Target, the toluene tolerance protein from Piscirickettsiaceae: MNKWVTGLTTALFGWTLCLSQAMASTQADEAGAMVQSVSEKVVAELNQNRTRYEGNPQAVKAFAEEYVLPYVDTFRMARYVMGRYWKLASETQQEAFAEAFKTMLLRSYSKSLLKLEIDSVKVTRITEERPGRASIQSEVLQADGNASRVDYRAYYSDTKQRWLLYDMTVEGVSLLLNYRKTYGSEFASKGVARVINELESKNQEALAEQSEAAA

Starting binder, a 92-residue minibinder: HDDDDEDEKEFKKLLQEFYRILQSGNYDKKKMEKIYEKMYNVYEKHRKKRRHGGNGDSVPELERLYKRFMFLFFIFFLFPPEFKKFFSKSSQ

Computed backbone of the complex, before any changes:
Amino acid sequence: MNKWVTGLTTALFGWTLCLSQAMASTQADEAGAMVQSVSEKVVAELNQNRTRYEGNPQAVKAFAEEYVLPYVDTFRMARYVMGRYWKLASETQQEAFAEAFKTMLLRSYSKSLLKLEIDSVKVTRITEERPGRASIQSEVLQADGNASRVDYRAYYSDTKQRWLLYDMTVEGVSLLLNYRKTYGSEFASKGVARVINELESKNQEALAEQSEAAA
Amino acid sequence: HDDDDEDEKEFKKLLQEFYRILQSGNYDKKKMEKIYEKMYNVYEKHRKKRRHGGNGDSVPELERLYKRFMFLFFIFFLFPPEFKKFFSKSSQ
């Protein structure tokens, strides 16, 4: 009696643990699949239609807004970047910074992607940090054979019913942490309003420069 | 080849210092600019030697490290006003 009950209980407990790990890994696998799919879409579009995007910032913005931003939580990133200054800012300032920060990310990321001539992206490891939180490691191969490490952090959004990215780590350096350090220093020395105005001005200057280059 | 090893060692040392500053959270703009300038100078010195003397199929380690660093740099540092100069070489 004890052998059968002990054996059955151990097998059921072990099987239950394996299912829990498999289900958790499957949920994090969805985040990895999303990163792989979005990355493939970006690379294919840029490589097949590069002339459409060179000198055309509106086309790049439209592509990113449709195919990339639905998977990135830029508002969460902006809130984290403001850090302790978030609660000191008015709701209008919070929204203004979040929009200016998103615009800056779109502008820089798009410009970098075009310049870097990426050949392919491969998700190499998926780690579930806890339920609803994952780290996705990837390798970015450039046309000249250079390979760089890019990792993502993602969470599952109950509101949007999908995984969203909120940080990127390039060669071991966190994007989110570095912006928080950079803007934290700027907020401390210049105040929230001035930093927002400067960021908005830089975004406007960059857009004007891209439009004139296209002309 | 021994010159390539010396340049590679210097570049790795500068790169490690740059990353240490980034990871420390003690953002010293002037120090990071100086380190970047030194890394660029080491890379350019190495690149000029390669154009005059080398035709191998392999990518030298220093060139690989520089390209990986530039990948990071383009993604992270295009935007803070204090770092925009690195892309424009002080003309903007």

Every target residue discussed here is numbered above 100, so lower numbers belong to the binder. The site combines a greasy patch (L116, V140, V150, V170), the loop from E171 to S174, and neighbouring helices. The binder's third helix lays F71, L72, F74, I75 and F76 across this surface and pairs R68 with E171, while Y19 and L22 on its first helix meet V173.

All structures and outcomes here are computed, and none is measured. Each round makes one or more swaps in the working design, the best binder so far.

## Round 1: F77W

With F77W in place, predicted binding falls. F77, on the third helix, has no lasting contact with the target, yet the variant cannot be placed reliably. The contacts do not explain why.

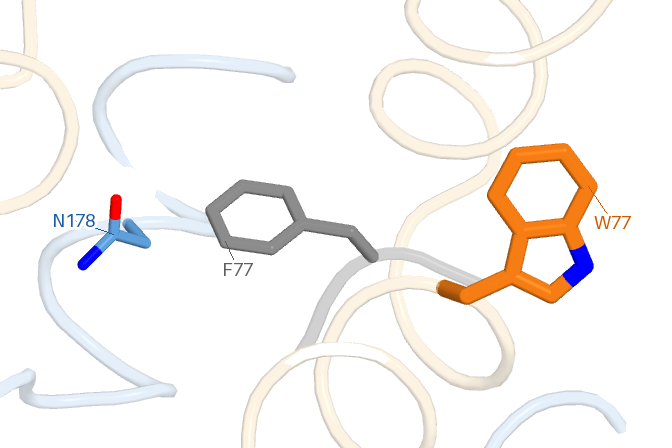
F77W near target N178, with the old side chain in gray, the new one in orange and target residues in blue. Throughout, dashed lines are the polar contacts of just the one model drawn; the description keeps to bonds found in a majority of the models.

## Round 2: L78G

If L78G is tested, it should come out ahead of the working design, by prediction. L78, in the loop after the third helix, rests against S108; glycine only grazes S112. The binder repositions: Y19 hydrogen-bonds to the E171 backbone, and Q23 meets V173 and bonds through its own backbone to K181. Losing bulk or gaining flexibility may permit this fit. L78G is carried forward.

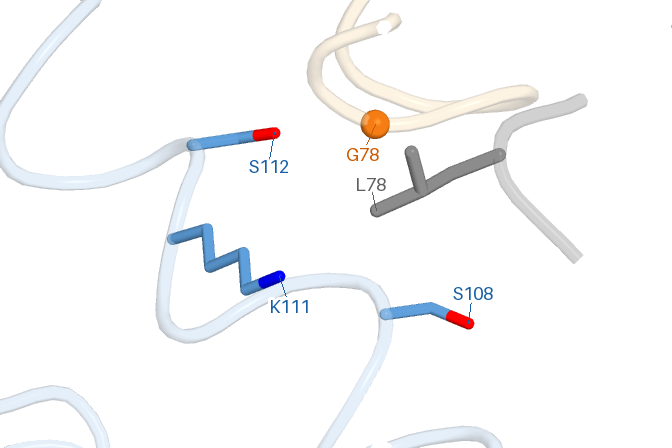
L78G with target S108, K111 and S112.

## Round 3: L22S, F71W, F74Q

The L22S, F71W, F74Q variant is predicted to bind far less strongly than the working design. L22 normally covers V173, F71 sits in the greasy patch, and F74 leans on L116. Two of these turn polar, the other grows, and no dependable complex emerges. Blame cannot be divided among them.

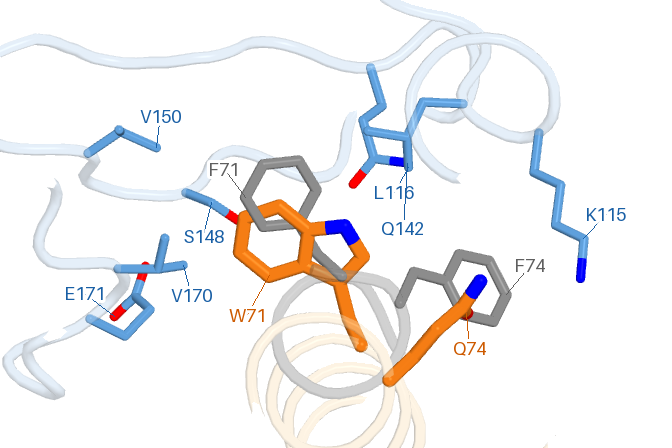
F71W and F74Q with target residues including L116, V150 and V170.

## Round 4: L22I, Q23H, G25D

For L22I, Q23H and G25D together, predicted affinity drops sharply. L22 and Q23 both touch V173, while the loop residue G25 brushes K181 and T182. The variant's placement is uncertain. Branching at 22 or a side chain at 25 might disturb this corner, but neither is tested alone.

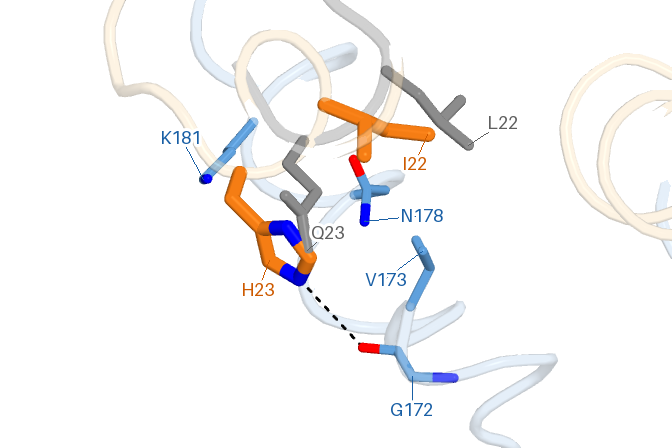
Q23H and L22I with target G172, V173, N178 and K181.

## Round 5: Q23E, Y27S, F71Q, L72M

With Q23E, Y27S, F71Q and L72M in place, modelled binding falls steeply. Again no reliable arrangement appears. Serine probably cannot match Y27's reach to N178 and T182, and glutamine puts a polar amide where F71 meets greasy side chains. The swaps beside V173, at 23 and 72, may also contribute.

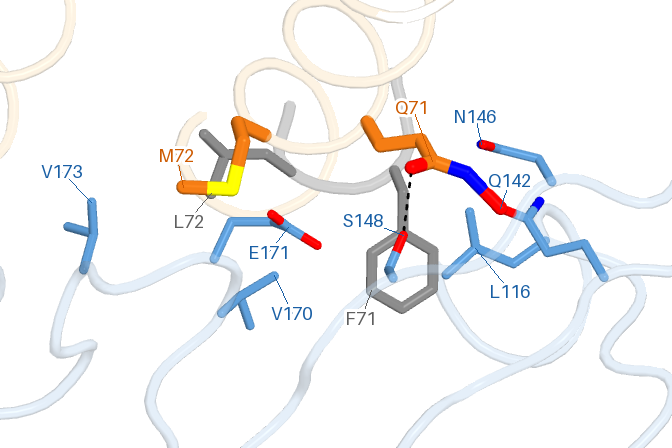
F71Q and L72M with target residues including L116, V170 and V173.

## Round 6: L22E

Tested alone, L22E is expected to come out far behind the working design. Leucine covers V173, and its backbone hydrogen-bonds to N178. With glutamate, the binder finds no convincing position, plausibly because a charge is a poor partner for valine.

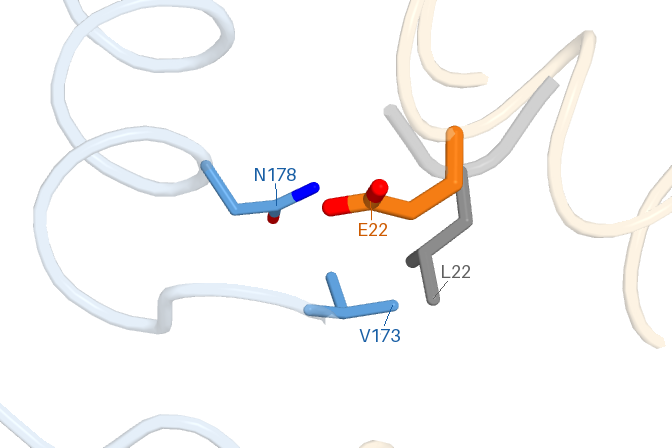
L22E with target V173 and N178, the variant laid onto the earlier design's pose.

## Round 7: N26Q, D28T, F79V

The N26Q, D28T, F79V variant is predicted to bind more strongly than the working design. None of these loop residues has a persistent target contact beforehand. Afterwards the longer Q26 hydrogen-bonds to S185, and F74 gains contact with K115; T28 and V79 stay unengaged. The new bond is a plausible but unisolated cause. All three swaps are kept.

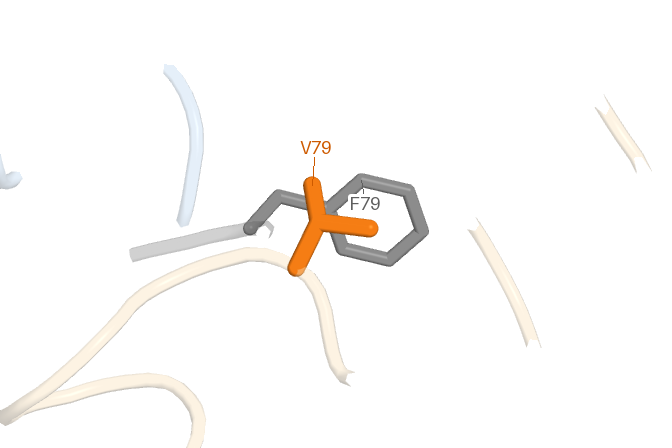
F79V, with no target residue close enough to be drawn.

## Round 8: L22E

For L22E on the updated working design, computed affinity is much lower. This time glutamate stays against V173 and forms a salt bridge with K181. However, the backbone bond to N178 goes, as do the contacts of Q23 with V173, Q26 with S185 and Y27 with T182. The salt bridge apparently does not repay the disruption around it.

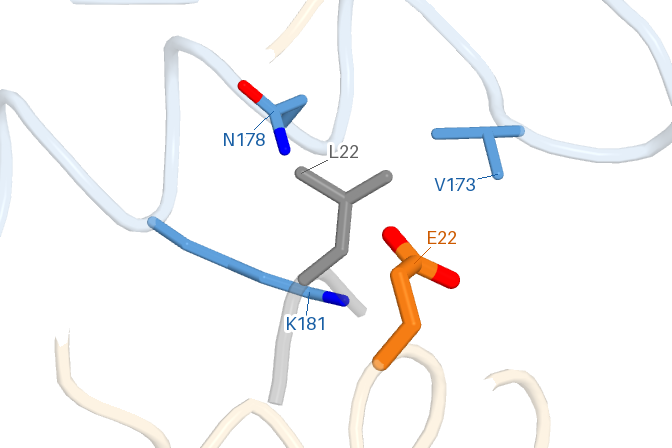
L22E with target V173, N178 and K181.

## Round 9: F71L, F74Y, I75F, F87L

With F71L, F74Y, I75F and F87L in place, predicted binding falls heavily. The smaller L71 no longer reaches V150, and F75 trades L116 for M168. Y74 keeps the old contacts, and position 87 stays off the target. The patch seems to need the right shapes as well as hydrophobicity, though no swap is isolated.

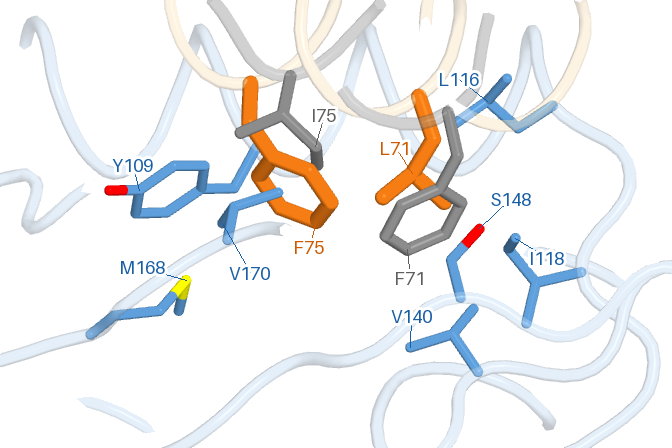
F71L and I75F with target residues including L116, M168 and V170.

## Round 10: L22F, R68A, L72I, F76Y

If L22F, R68A, L72I and F76Y are tested together, they should, by prediction, trail the working design badly. Alanine cannot make R68's salt bridge to E171, and the other swaps reshape residues that surround V173. No trustworthy complex forms, so the individual effects are unknown.

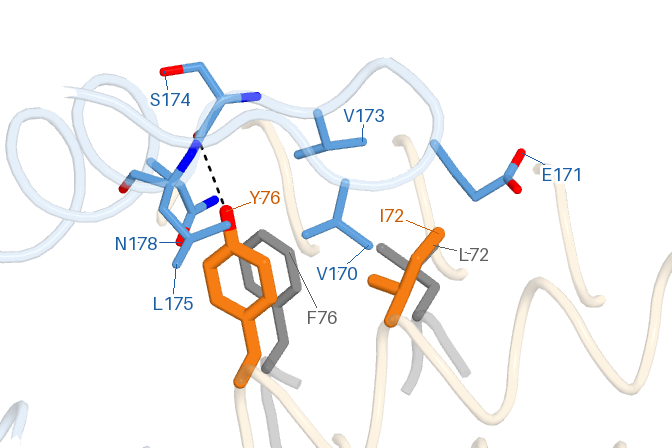
F76Y and L72I with target residues including V170, V173 and L175.

## Round 11: L72Q, V79S, S91K

The L72Q, V79S, S91K variant is modelled to bind less strongly than the working design. Q72 hydrogen-bonds to the V170 backbone but gives up leucine's contact with V173. S79 gains K111 and K115, while position 91 remains unengaged. Backbone bonds involving E171 and N146 are lost. Uncovering V173 may cost more than the new bonds return.

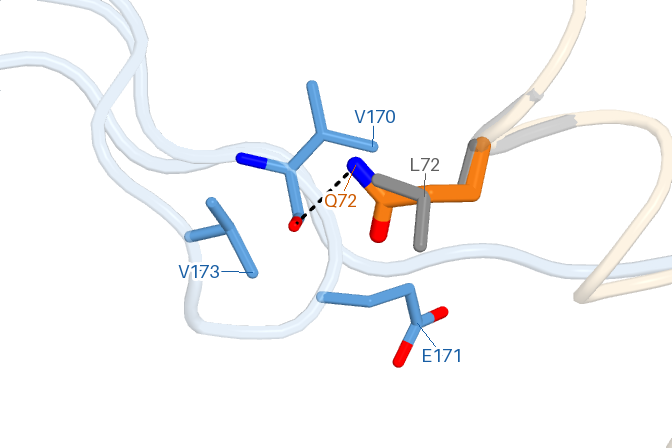
L72Q with target V170, E171 and V173.

## Round 12: Y19K, E63G, F74I, V79S

For Y19K, E63G, F74I and V79S together, predicted affinity increases. K19 keeps tyrosine's contacts and also lies along E171, whose charge should suit it. I74 keeps L116 and its backbone bond to S112, nestling against S112 as it leaves K115, which S79 now touches. Position 63 contacts nothing on the target. Q23 trades its K181 bond for one to the S174 backbone and reaches L177. The credit belongs to the group, and all four swaps go forward.

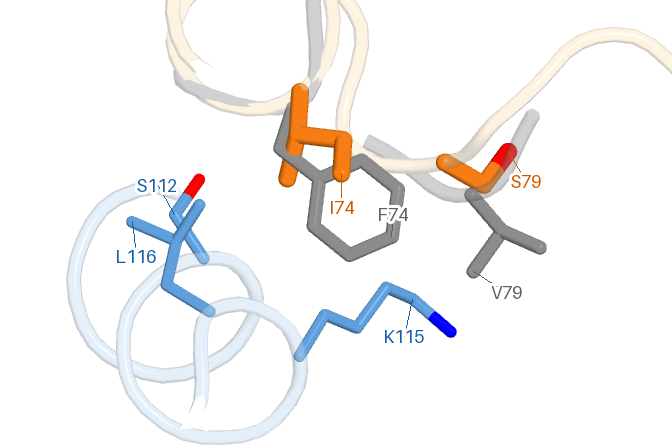
F74I and V79S with target S112, K115 and L116.

## Round 13: L15D

With L15D in place, predicted binding stays about level. Neither residue at this first-helix position engages the target, which may explain the tolerance, although K19 loses some contact with E171. The working design keeps L15.

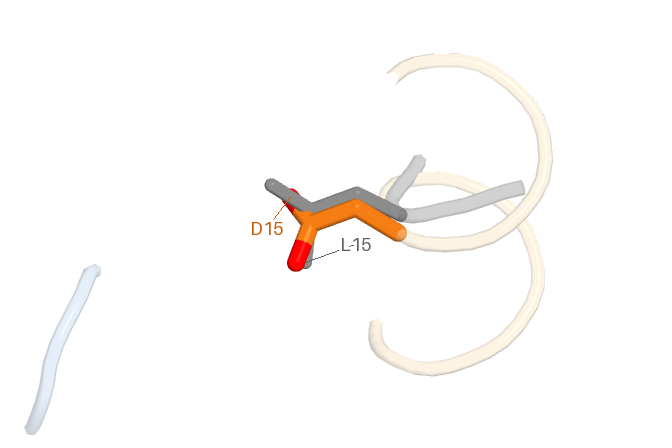
L15D, with no target residue near enough to show.

## Round 14: D4A, Q23T, S91K

If D4A, Q23T and S91K are tested, they are expected to come out roughly level with the working design. Positions 4 and 91 make no lasting target contact. The shorter T23 loses the S174 bond and only skims V173, L177 and K181. None is adopted.

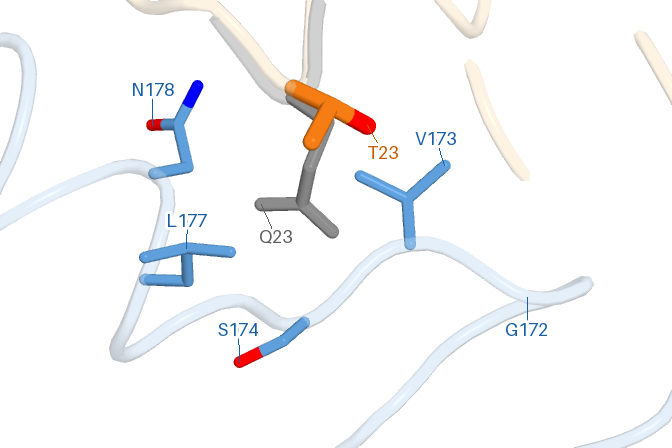
Q23T with target residues including V173, S174 and L177.

## Round 15: Q23T

The variant with Q23T alone is predicted to bind about as strongly as the working design. The same contacts fade, now with no other swap to compensate, so glutamine's hydrogen bond appears dispensable. Q23 stays.

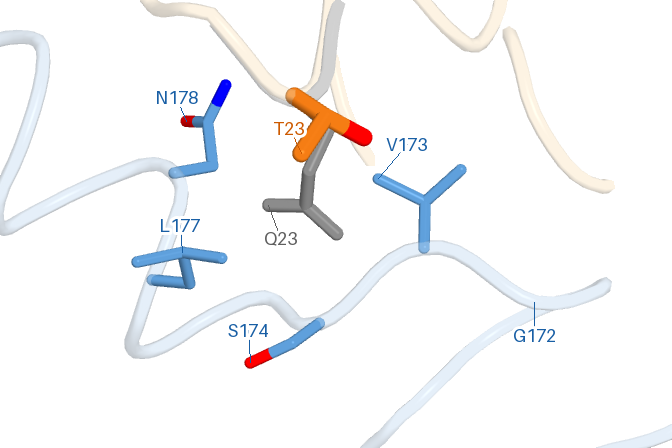
Q23T beside target G172, V173, S174, L177 and N178.

## Round 16: F86A

For F86A, computed affinity roughly matches the working design. This fourth-helix position holds no target contact before or after, so its ring seems to add little to the interface. F86 is retained.

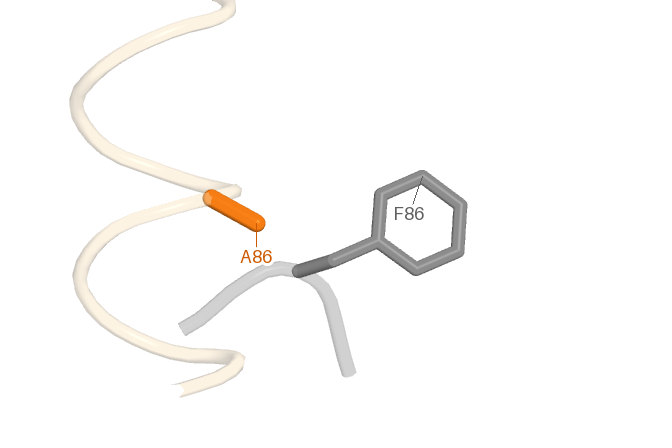
F86A, with no target residue within drawing range.

## Round 17: F87I

With F87I in place, modelled binding is essentially unchanged. Like its neighbour, position 87 stays off the target with either side chain. The swap is not taken up.

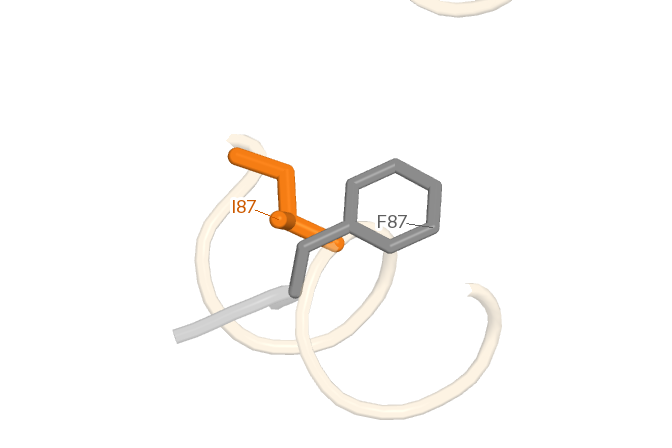
F87I, with no target residue close enough to appear.

## Round 18: R68M, I75K, F76I

If R68M, I75K and F76I are tested, they are predicted to finish behind the working design. M68 touches E171 but cannot form a salt bridge. K75 leaves L116, V170 and L175 to hydrogen-bond with S108, S112 and Y179, and I76 loses V173. The binder moves, breaking the bonds from K19 to E171 and Q23 to S174. The new polar contacts seem not to offset these combined losses.

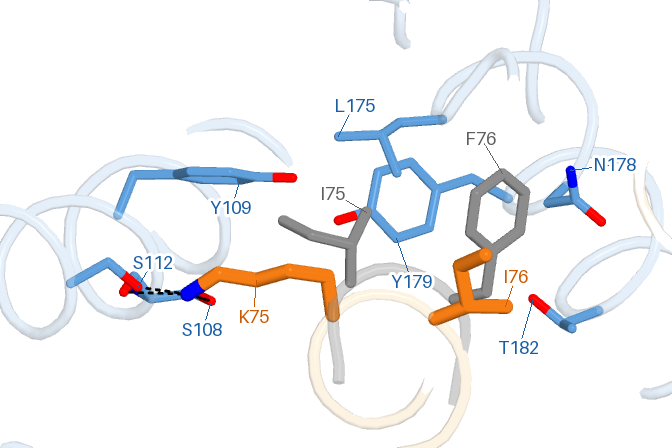
I75K and F76I with target residues including S108, S112 and L175, the old binder laid onto the new pose.

## What the predictions favor

The best design overall comes from round 12 and carries Y19K, N26Q, D28T, E63G, F74I, L78G and F79S. It is predicted to bind far better than the start, with a confidently modelled interface.

Final sequence: HDDDDEDEKEFKKLLQEFKRILQSGQYTKKKMEKIYEKMYNVYEKHRKKRRHGGNGDSVPELGRLYKRFMFLFIIFFGSPPEFKKFFSKSSQ

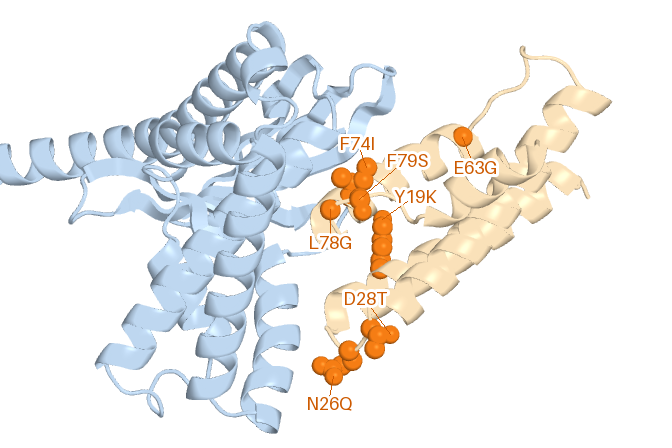
The final complex, with the target pale blue, the binder pale orange and side chains that differ from the start as orange spheres.

The predictions favor a close-fitting hydrophobic centre: phenylalanine at 71 in the patch of L116, V140, V150 and V170, isoleucines at 74 and 75 against L116, and L22, L72 and F76 around V173. At the rim they favor long polar side chains, with K19 and R68 at E171, Q26 at S185 and Y27 at N178. Most of these preferences rest on grouped swaps. The clearest single lessons are glycine over leucine at 78 and leucine over glutamate at 22. Positions 15, 23, 86 and 87 tolerate the swaps tested singly there.

The predictions argue against tryptophan at 77, against resizing F71 along with its neighbours, and against trading the hydrophobic contacts at 22, 71, 72 or 75 for polar ones, even when a new hydrogen bond or salt bridge results.